A minibinder against a Desulfovibrionaceae response regulatory domain

A surface that mixes greasy side chains with exposed backbone poses an awkward problem: a binder has to cover the former while compensating the latter for the water it displaces. This site, on a response regulatory domain-containing protein from Desulfovibrionaceae, was such a surface. All structures and outcomes here were computed rather than measured, with each effect resting on a prediction model's assessment of the interface.

The target sequence was: MDILIVTSRPEHWAPVLPVMEGRGASVRQAGSLEQGMELVRQQAPALAVLDLGLEPEELRKAVIDILMVNAMIHTAAVSPMTAAEFHDKMEGLGMLMSLPVDFSVQDVEKMMTALEGLAG

The starting binder, 74 residues long, was: GISEWKLRYLLGQLGVALRVAATKVTLAVMRRHGIRSRSGISRAVRREIARELAPERARIRREARRLIRRVARQ

Computed backbone of the complex, before any changes:
């Protein structure tokens, strides 16, 4: 399962990478939206996670850009918004979920469980 | 069976796929005709867009019906 993480703070992801890989993820990382889009075009991931501190309008645009490459890519984002705010602001994009800014291993485990459940 | 959450999510994803396909076809047809904005799309060009989108729309509709039937059988 190919997962792309687009993050400006790779040190926050380092502790969870072994957990994701232990559950069968092949993880690619990008440090910018530009690099992330390059990787998406090279090989569409099963899941793209955006952790770039984007404002809601810019986050919407980034997700739309990913979906224009391949609409079957699942998307998630790290966001300071509540789940209700996130759902409202990101309406119509078919996003899998949001993660809190201070996400835990448990939050990443929930994301992996949701993604695994879609295969069944 | 299939959970209510999974069904709603997958149907939503199919809806997104259709909207993306429609956008791609529209932009391609507009480029072909030299049309710079959606307000310049004639009735004839709208028919061309619908025709080119039809195969993907049909595929997506079949998949949606398949998912809905799985829930009805529960």
């Amino acid at each position: 399962m190919d997962i792309l993480i687009v993050t400006s703070r790779p040190e926050h992801w380092a502790p969870v990478l072994p957990v994701m890989e232990g559950r069968g993820a092949s993880v690619r990382q990008a440090g910018s939206l530009e690099q992330g889009m390059e990787l998406v075009r090279q090989q569409a991931p099963a899941l793209a996670v955006l952790d770039l501190g984007l404002e809601p309008e810019e986050l919407r645009k980034a997700v739309i850009d990913i979906l224009m490459v391949n609409a079957m890519i699942h998307t998630a984002a790290v966001s300071p918004m509540t789940a209700a705010e996130f759902h409202d602001k990101m309406e119509g994009l078919g996003m899998l979920m949001s993660l809190p800014v201070d996400f835990s291993v448990q939050d990443v485990e929930k994301m992996m469980t949701a993604l695994e459940g879609l295969a069944g | 069976g299939i959970s209510e959450w999974k069904l709603r999510y997958l149907l939503g994803q199919l809806g997104v796929a259709l909207r993306v396909a429609a956008t791609k076809v529209t932009l391609a047809v507009m480029r072909r005709h030299g049309i710079r904005s959606r307000s310049g799309i004639s009735r004839a060009v709208r028919r061309e867009i619908a025709r080119e989108l039809a195969p993907e729309r049909a595929r997506i509709r079949r998949e949606a019906r398949r998912l809905i039937r799985r829930v009805a059988r529960q």

The binder's first helix lay across the site. Its Trp5, Lys6 and Leu10 gathered around target Leu118, its Tyr9 and Gln13 met target His74, and its Val16, Val20, Thr23 and Lys24 covered the patch around target Leu67 and Met68. Each step was made on the template, meaning the best design so far.

The first step changed binder glutamine 13 to leucine. The glutamine had hydrogen-bonded to target His74 and the backbone of Met72. The model said this weakened the interface, and the change was dropped. Leucine touched only target Gly94, and probably suffered because a hydrocarbon cannot satisfy those polar partners.

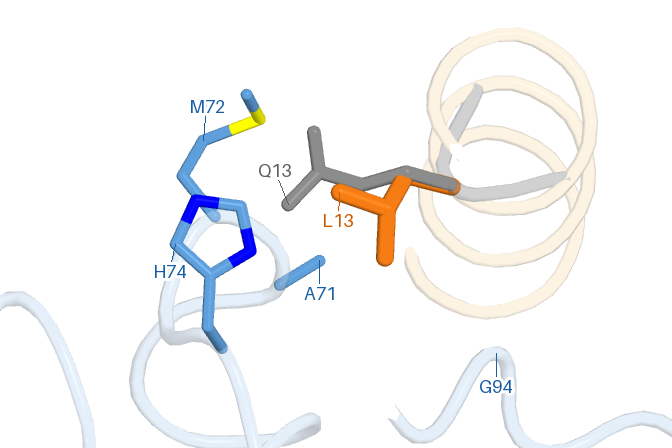
Glutamine 13 to leucine, with the old side chain gray, the new one orange, and target Ala71, Met72, His74 and Gly94 blue. These views use one predicted model apiece and draw its polar contacts as dashes; only those that persist from model to model count as bonds in the text.

Next came lysine 24 to arginine. The lysine had rested against target Met68 and hydrogen-bonded to its backbone. The arginine form was predicted to perform worse than the template and was set aside. It kept the contact but lost the bond, suggesting that positive charge alone was not enough and that lysine's compact tip suited the geometry better.

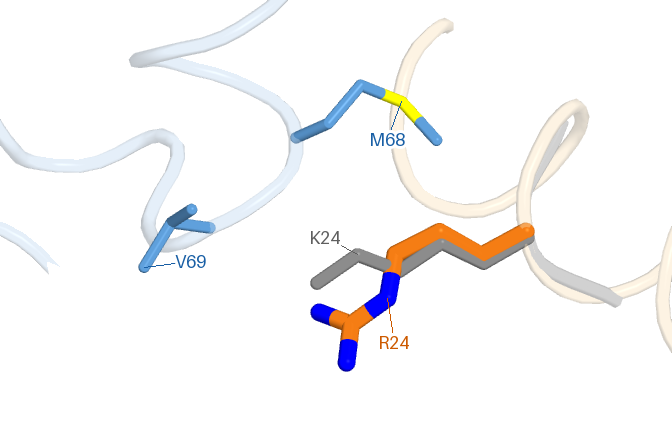
Lysine 24 to arginine, beside target Met68 and Val69.

Leucine 10 to alanine was then paired with lysine 24 to isoleucine, altering residues that touched target Leu118 and Met68, respectively. The binder was now expected to bind far less readily, and neither change was kept. The model could not place it reliably. Lost nonpolar bulk at one end and a lost hydrogen bond at the other may both have contributed.

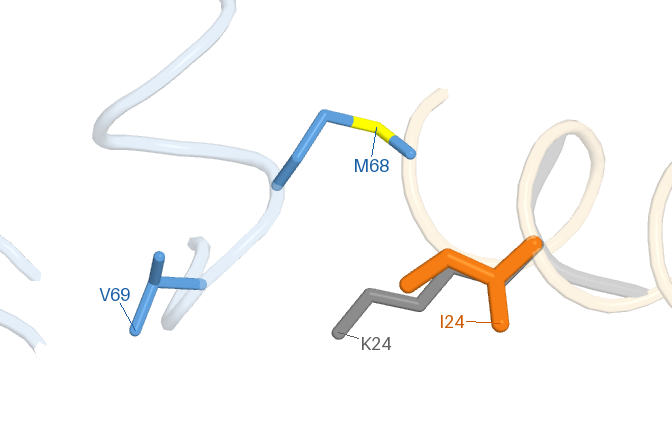
Lysine 24 to isoleucine, laid onto the earlier design's pose, near target Met68 and Val69.

The binder was next changed by glutamine 13 to arginine, again replacing the amide that bonded to target Met72 and His74. Predicted binding improved, and this became the template. Arginine hydrogen-bonded to the backbones of target Ala71, Met72 and Ile73 and to His74, while lying against His74 and Gly94. Its long reach and broad array of donors probably suited the carbonyls of this loop.

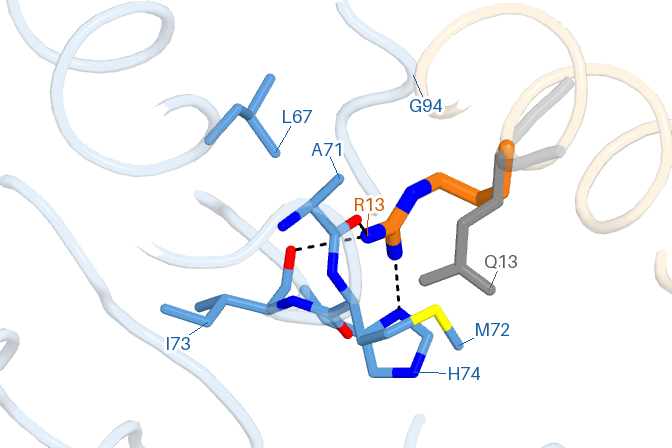
Glutamine 13 to arginine, among target Ala71, Met72, Ile73, His74 and Gly94.

On the binder's second helix, alanine 64 to tryptophan replaced a residue with no persistent target contact. The variant was predicted to bind about as well as the template and was not retained. Tryptophan found no partner either, so its bulk apparently lay outside the interface.

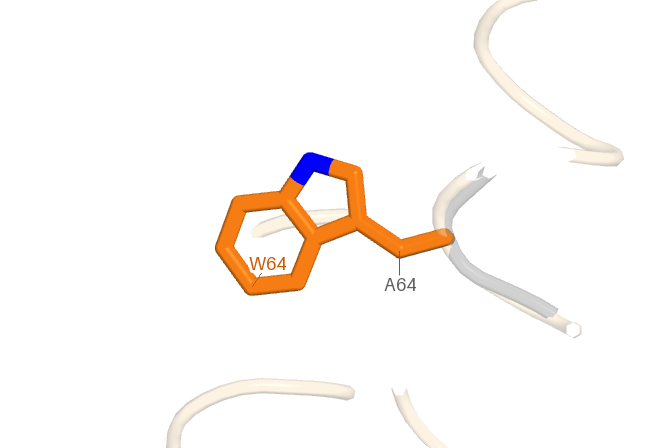
Alanine 64 to tryptophan, with no target residue near enough to draw.

Lysine 6 to glutamine altered a side chain that bonded to the backbone of target Gly117 and leaned on Leu118. The model said the interface was about as strong as before, and the template kept lysine. Glutamine reproduced both contacts, so a neutral donor seemed sufficient here.

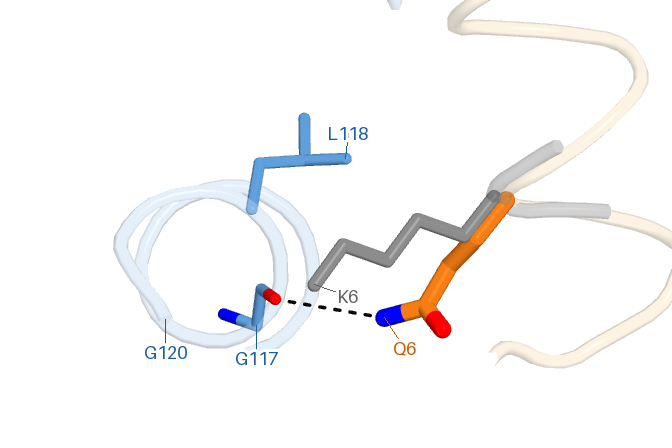
Lysine 6 to glutamine, near target Gly117, Leu118 and Gly120.

Lysine 6 to phenylalanine came together with lysine 24 to leucine. These lysines had bonded to the backbones of target Gly117 and Met68, respectively. This form performed far worse than the template in the prediction and was discarded. Phenylalanine touched target Ala114, Gly117 and Leu118, and leucine touched Met68, but neither side chain could donate a hydrogen bond. Binder Trp5 also lost target Ala114 and Leu118, and binder Arg13 lost its bond to target Met72, although binder Arg70 gained target Ala119 and Gly120. Nonpolar contact apparently did not repay the losses, but neither change could be blamed alone.

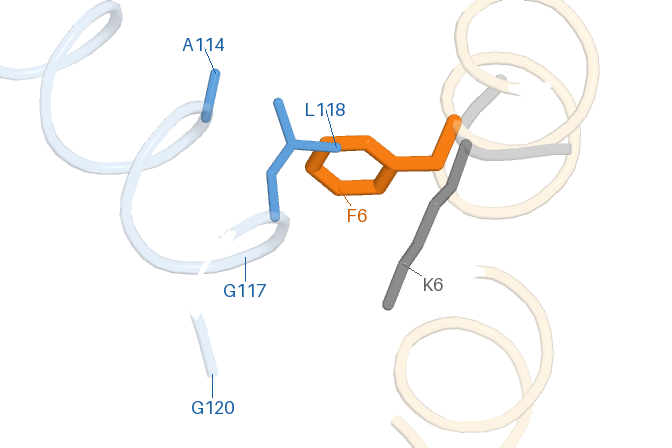
Lysine 6 to phenylalanine, near target Ala114, Gly117 and Leu118.

Another pair was lysine 6 to arginine and alanine 17 to glutamate. The lysine had engaged target Gly117 and Leu118, while the alanine only grazed Ala71. The binder was now modelled as binding far less readily, so the template stood. No dependable pose emerged. A carboxylate near the target loop's carbonyls could have been unfavorable, but its effect could not be separated from the arginine's.

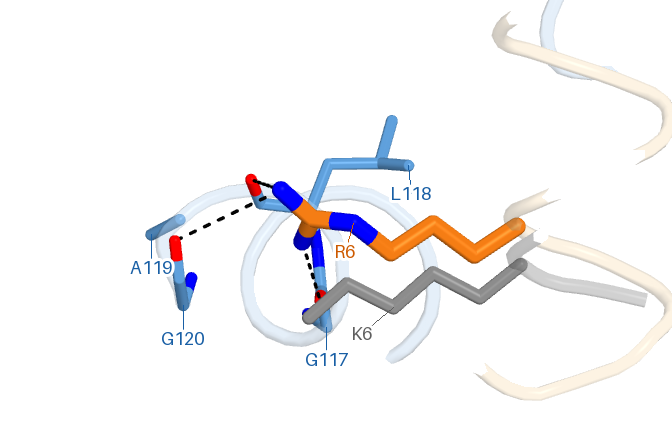
Lysine 6 to arginine, beside target Gly117, Leu118, Ala119 and Gly120.

Alanine 17 to proline then altered the same light contact with target Ala71. What followed for predicted binding was a large impairment, and alanine stayed. The model settled on no trustworthy arrangement. Proline lacks the amide hydrogen that a helix needs, and may have distorted the one carrying most of the interface.

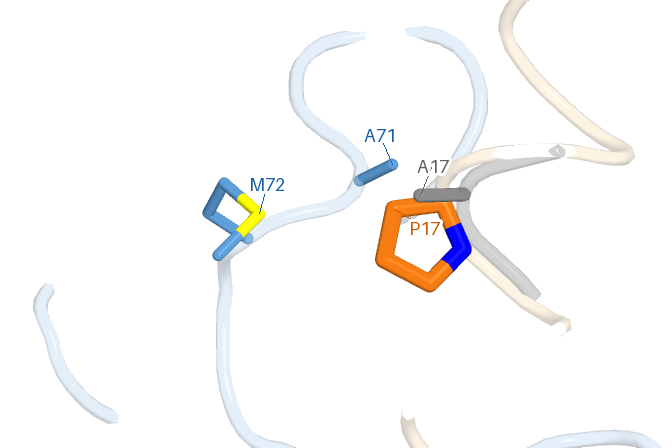
Alanine 17 to proline, beside target Ala71 and Met72.

Tyrosine 9 to histidine replaced a residue that hydrogen-bonded to target His74 and nestled against His74, Leu96 and Leu118. The variant was expected to bind far less tightly than the template and was dropped. Histidine retained only target Leu118, and binder Trp5 lost target Ala114. The smaller ring probably could not span the distance that tyrosine had bridged.

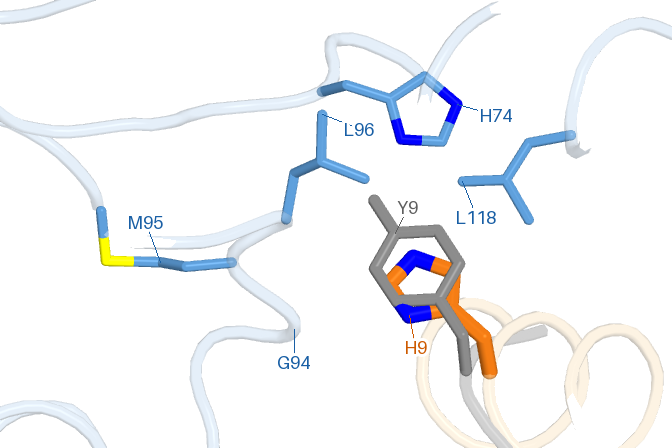
Tyrosine 9 to histidine, among target His74, Leu96 and Leu118.

Arginine 13 to methionine exchanged the residue that bonded to target Ala71 through His74. The model said this weakened the interface, so arginine remained. Methionine lay against target Met72 and His74 without hydrogen bonds, suggesting that length and flexibility were not enough without a polar tip.

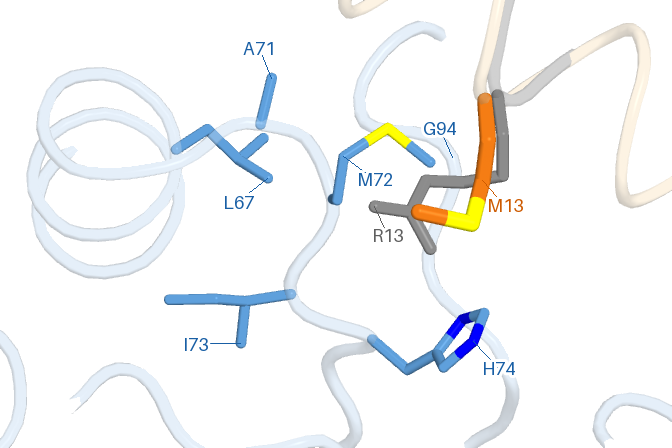
Arginine 13 to methionine, near target Ala71, Met72, Ile73 and His74.

The binder's own position 67, on its second helix, had no lasting target contact when it was changed from leucine to arginine. This form was computed to perform better and became the template. Arginine only brushed target Met72 and His74, while binder Lys6 traded its bond to target Gly117 and its contact with Leu118 for simple contact with Gly117. These small shifts did not clearly explain the gain.

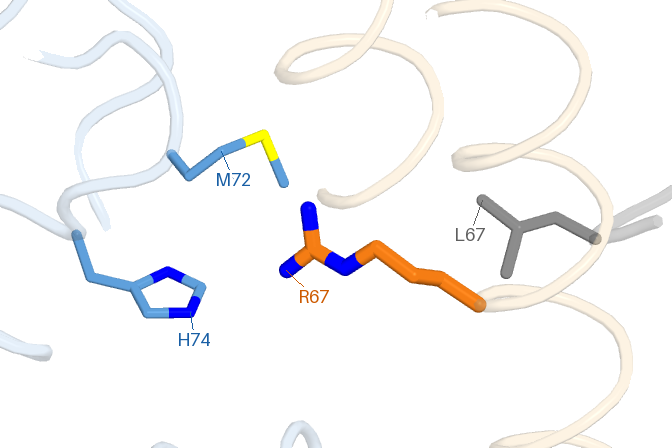
Binder leucine 67 to arginine, with the old binder laid onto the new pose, near target Met72 and His74.

Tyrosine 9 to tryptophan returned to the ring that bridged target His74, Leu96 and Leu118. The binder was now predicted to bind far less readily, and tyrosine was kept. Its placement was too uncertain to read contacts from. Since both a smaller and a larger ring had fared badly, the site probably depended on tyrosine's particular shape, its hydroxyl, or both.

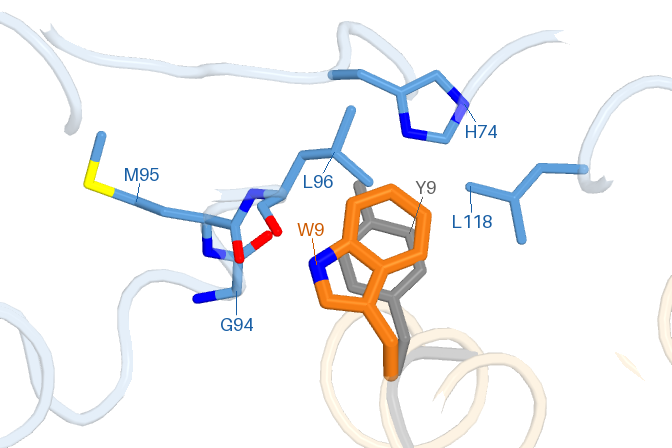
Tyrosine 9 to tryptophan, laid onto the earlier design's pose, among target His74, Leu96 and Leu118.

The binder was then changed by valine 16 to serine, where valine had sat against target Leu67 and Leu93. Modelled binding fell sharply, and the change was rejected. Serine kept only target Leu93. Binder Arg13 lost its bond to target His74, and binder Val20 and Thr23 lost target Ala71 and Met68, respectively, while the second helix gained contacts with target Met72 and Ala119. A small polar group on this greasy patch probably unsettled the seating of the first helix.

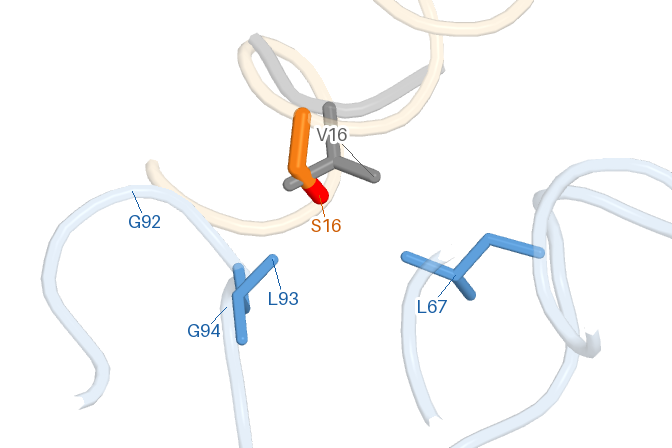
Valine 16 to serine, near target Leu67, Gly92, Leu93 and Gly94.

Arginine 70 to methionine altered a binder residue resting against the target's terminal Gly120. The variant was expected to bind about as well as the template, which kept arginine. Methionine made the same contact, so charge seemed to matter little at this edge.

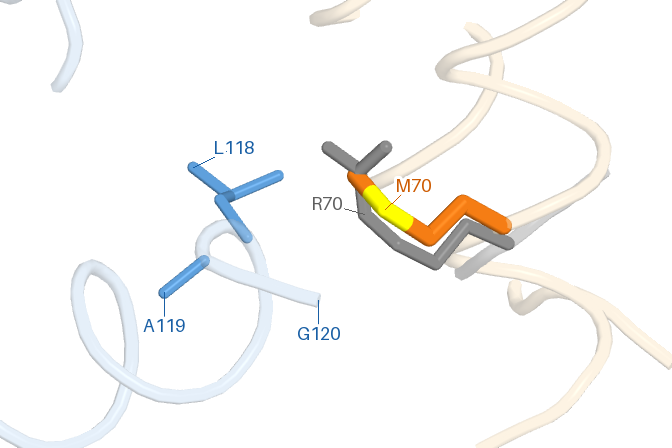
Arginine 70 to methionine, beside target Leu118, Ala119 and Gly120.

Alanine 17 to tryptophan was combined with arginine 67 to lysine. The alanine had skimmed target Ala71, and the arginine Met72 and His74. The model said interface strength was essentially unchanged, and the pair was not adopted. Tryptophan covered target Ala71 and Met72 and bonded to the Ala71 backbone, while lysine bonded to the backbone of target Leu118. There was apparently room for bulk at position 17, but the added contacts brought no net benefit in this pairing.

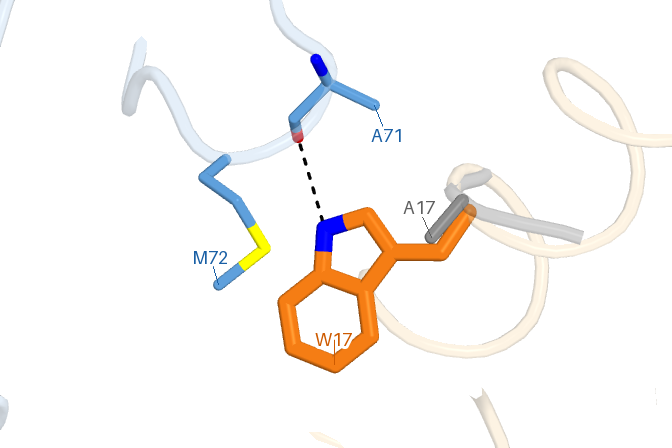
Alanine 17 to tryptophan, beside target Ala71 and Met72.

Tyrosine 9 to histidine recurred, now with binder Arg67 present and the tyrosine still engaging target His74, Leu96 and Leu118. This form again performed far worse than the template in the model and was dropped. Histidine held only target Leu118. Binder Lys6 lost target Gly117, binder Arg13 its bond to target Met72, and binder Val16 its contact with target Leu67, suggesting that tyrosine helped position the whole helix.

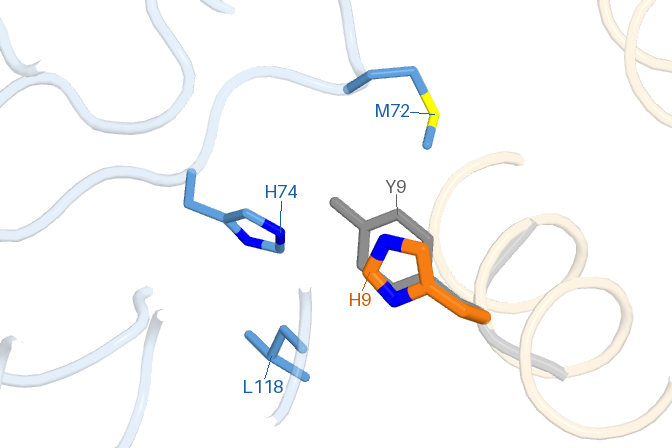
Tyrosine 9 to histidine, with the old binder laid onto the new pose, near target Met72, His74 and Leu118.

Arginine 13 to asparagine shortened the side chain that bonded to target Ala71 through His74. The binder was now predicted to bind less readily, and arginine stayed. Asparagine made only glancing contact with target His74 and Gly94. Binder Val16 lost target Leu67, although binder Glu63 and Arg67 engaged target Met72 and binder Lys6 regained target Leu118. Polarity apparently needed enough reach to be useful here.

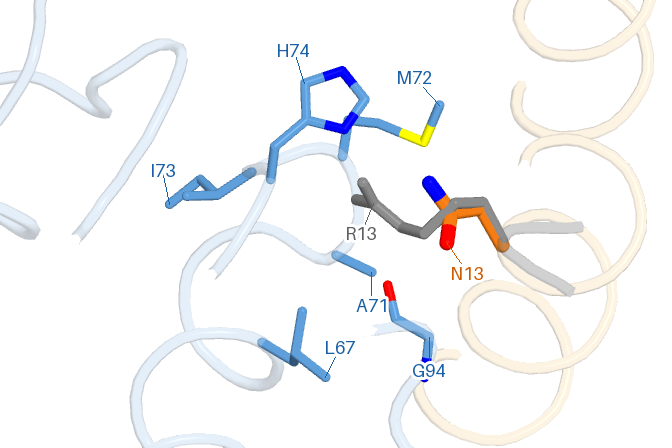
Arginine 13 to asparagine, near target Ala71, Met72, His74 and Gly94.

Lysine 6 to glutamine was then joined by arginine 66 to glutamate. The lysine had touched target Gly117, while the arginine had no stable partner on the target. What followed was an enhancement of predicted binding, and both changes were kept. Glutamine hydrogen-bonded to the backbone of target Gly117, binder Trp5 gained target Leu96, and glutamate made no lasting contact. The restored bond or the binder's reduced positive charge may have helped. Glutamine alone had been neutral on an earlier template, and neither change was isolated on this one.

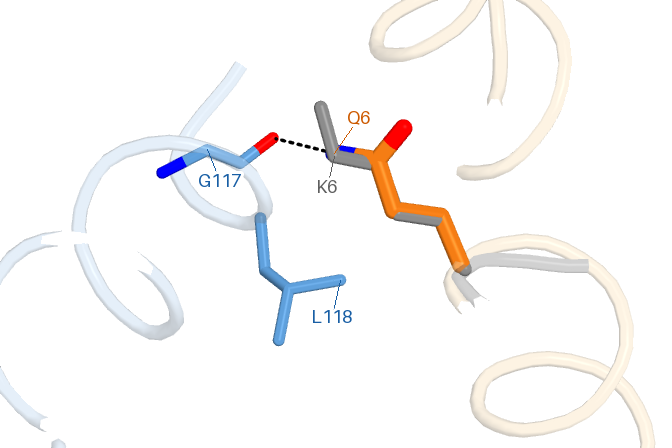
Lysine 6 to glutamine, beside target Gly117 and Leu118.

That design was the best overall, carrying Gln6, Arg13, Glu66 and Arg67. Its interface was confidently modelled, and it was predicted to bind far better than the starting design.

Its sequence was: GISEWQLRYLLGRLGVALRVAATKVTLAVMRRHGIRSRSGISRAVRREIARELAPERARIRREARERIRRVARQ

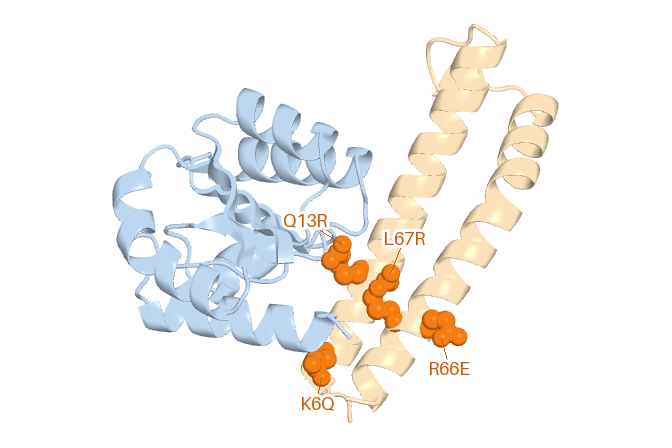
The final complex, with the target pale blue, the binder pale orange, and side chains that differ from the start as orange spheres.

The predictions favored an unbroken first helix that offered donors to the target's backbone and nonpolar side chains to its greasy patches. At the center, they favored binder Tyr9 across target His74, Leu96 and Leu118, a long donor in binder Arg13 for the target's Ala71 to Ile73 loop, and nonpolar binder Val16 against target Leu67 and Leu93. Binder Gln6, Arg19 and Lys24 supplied bonds to the backbones of target Gly117, Gly92 and Met68, respectively. Binder Trp5 and Leu10 covered target Leu118, and binder Val20 and Thr23 covered target Met68, though none of these four was varied alone. The second helix was more tolerant, with arginine preferred to leucine at position 67. The predictions argued against histidine or tryptophan at binder position 9, short or nonpolar residues at 13, serine at 16, proline at 17, and giving up the lysine at 24.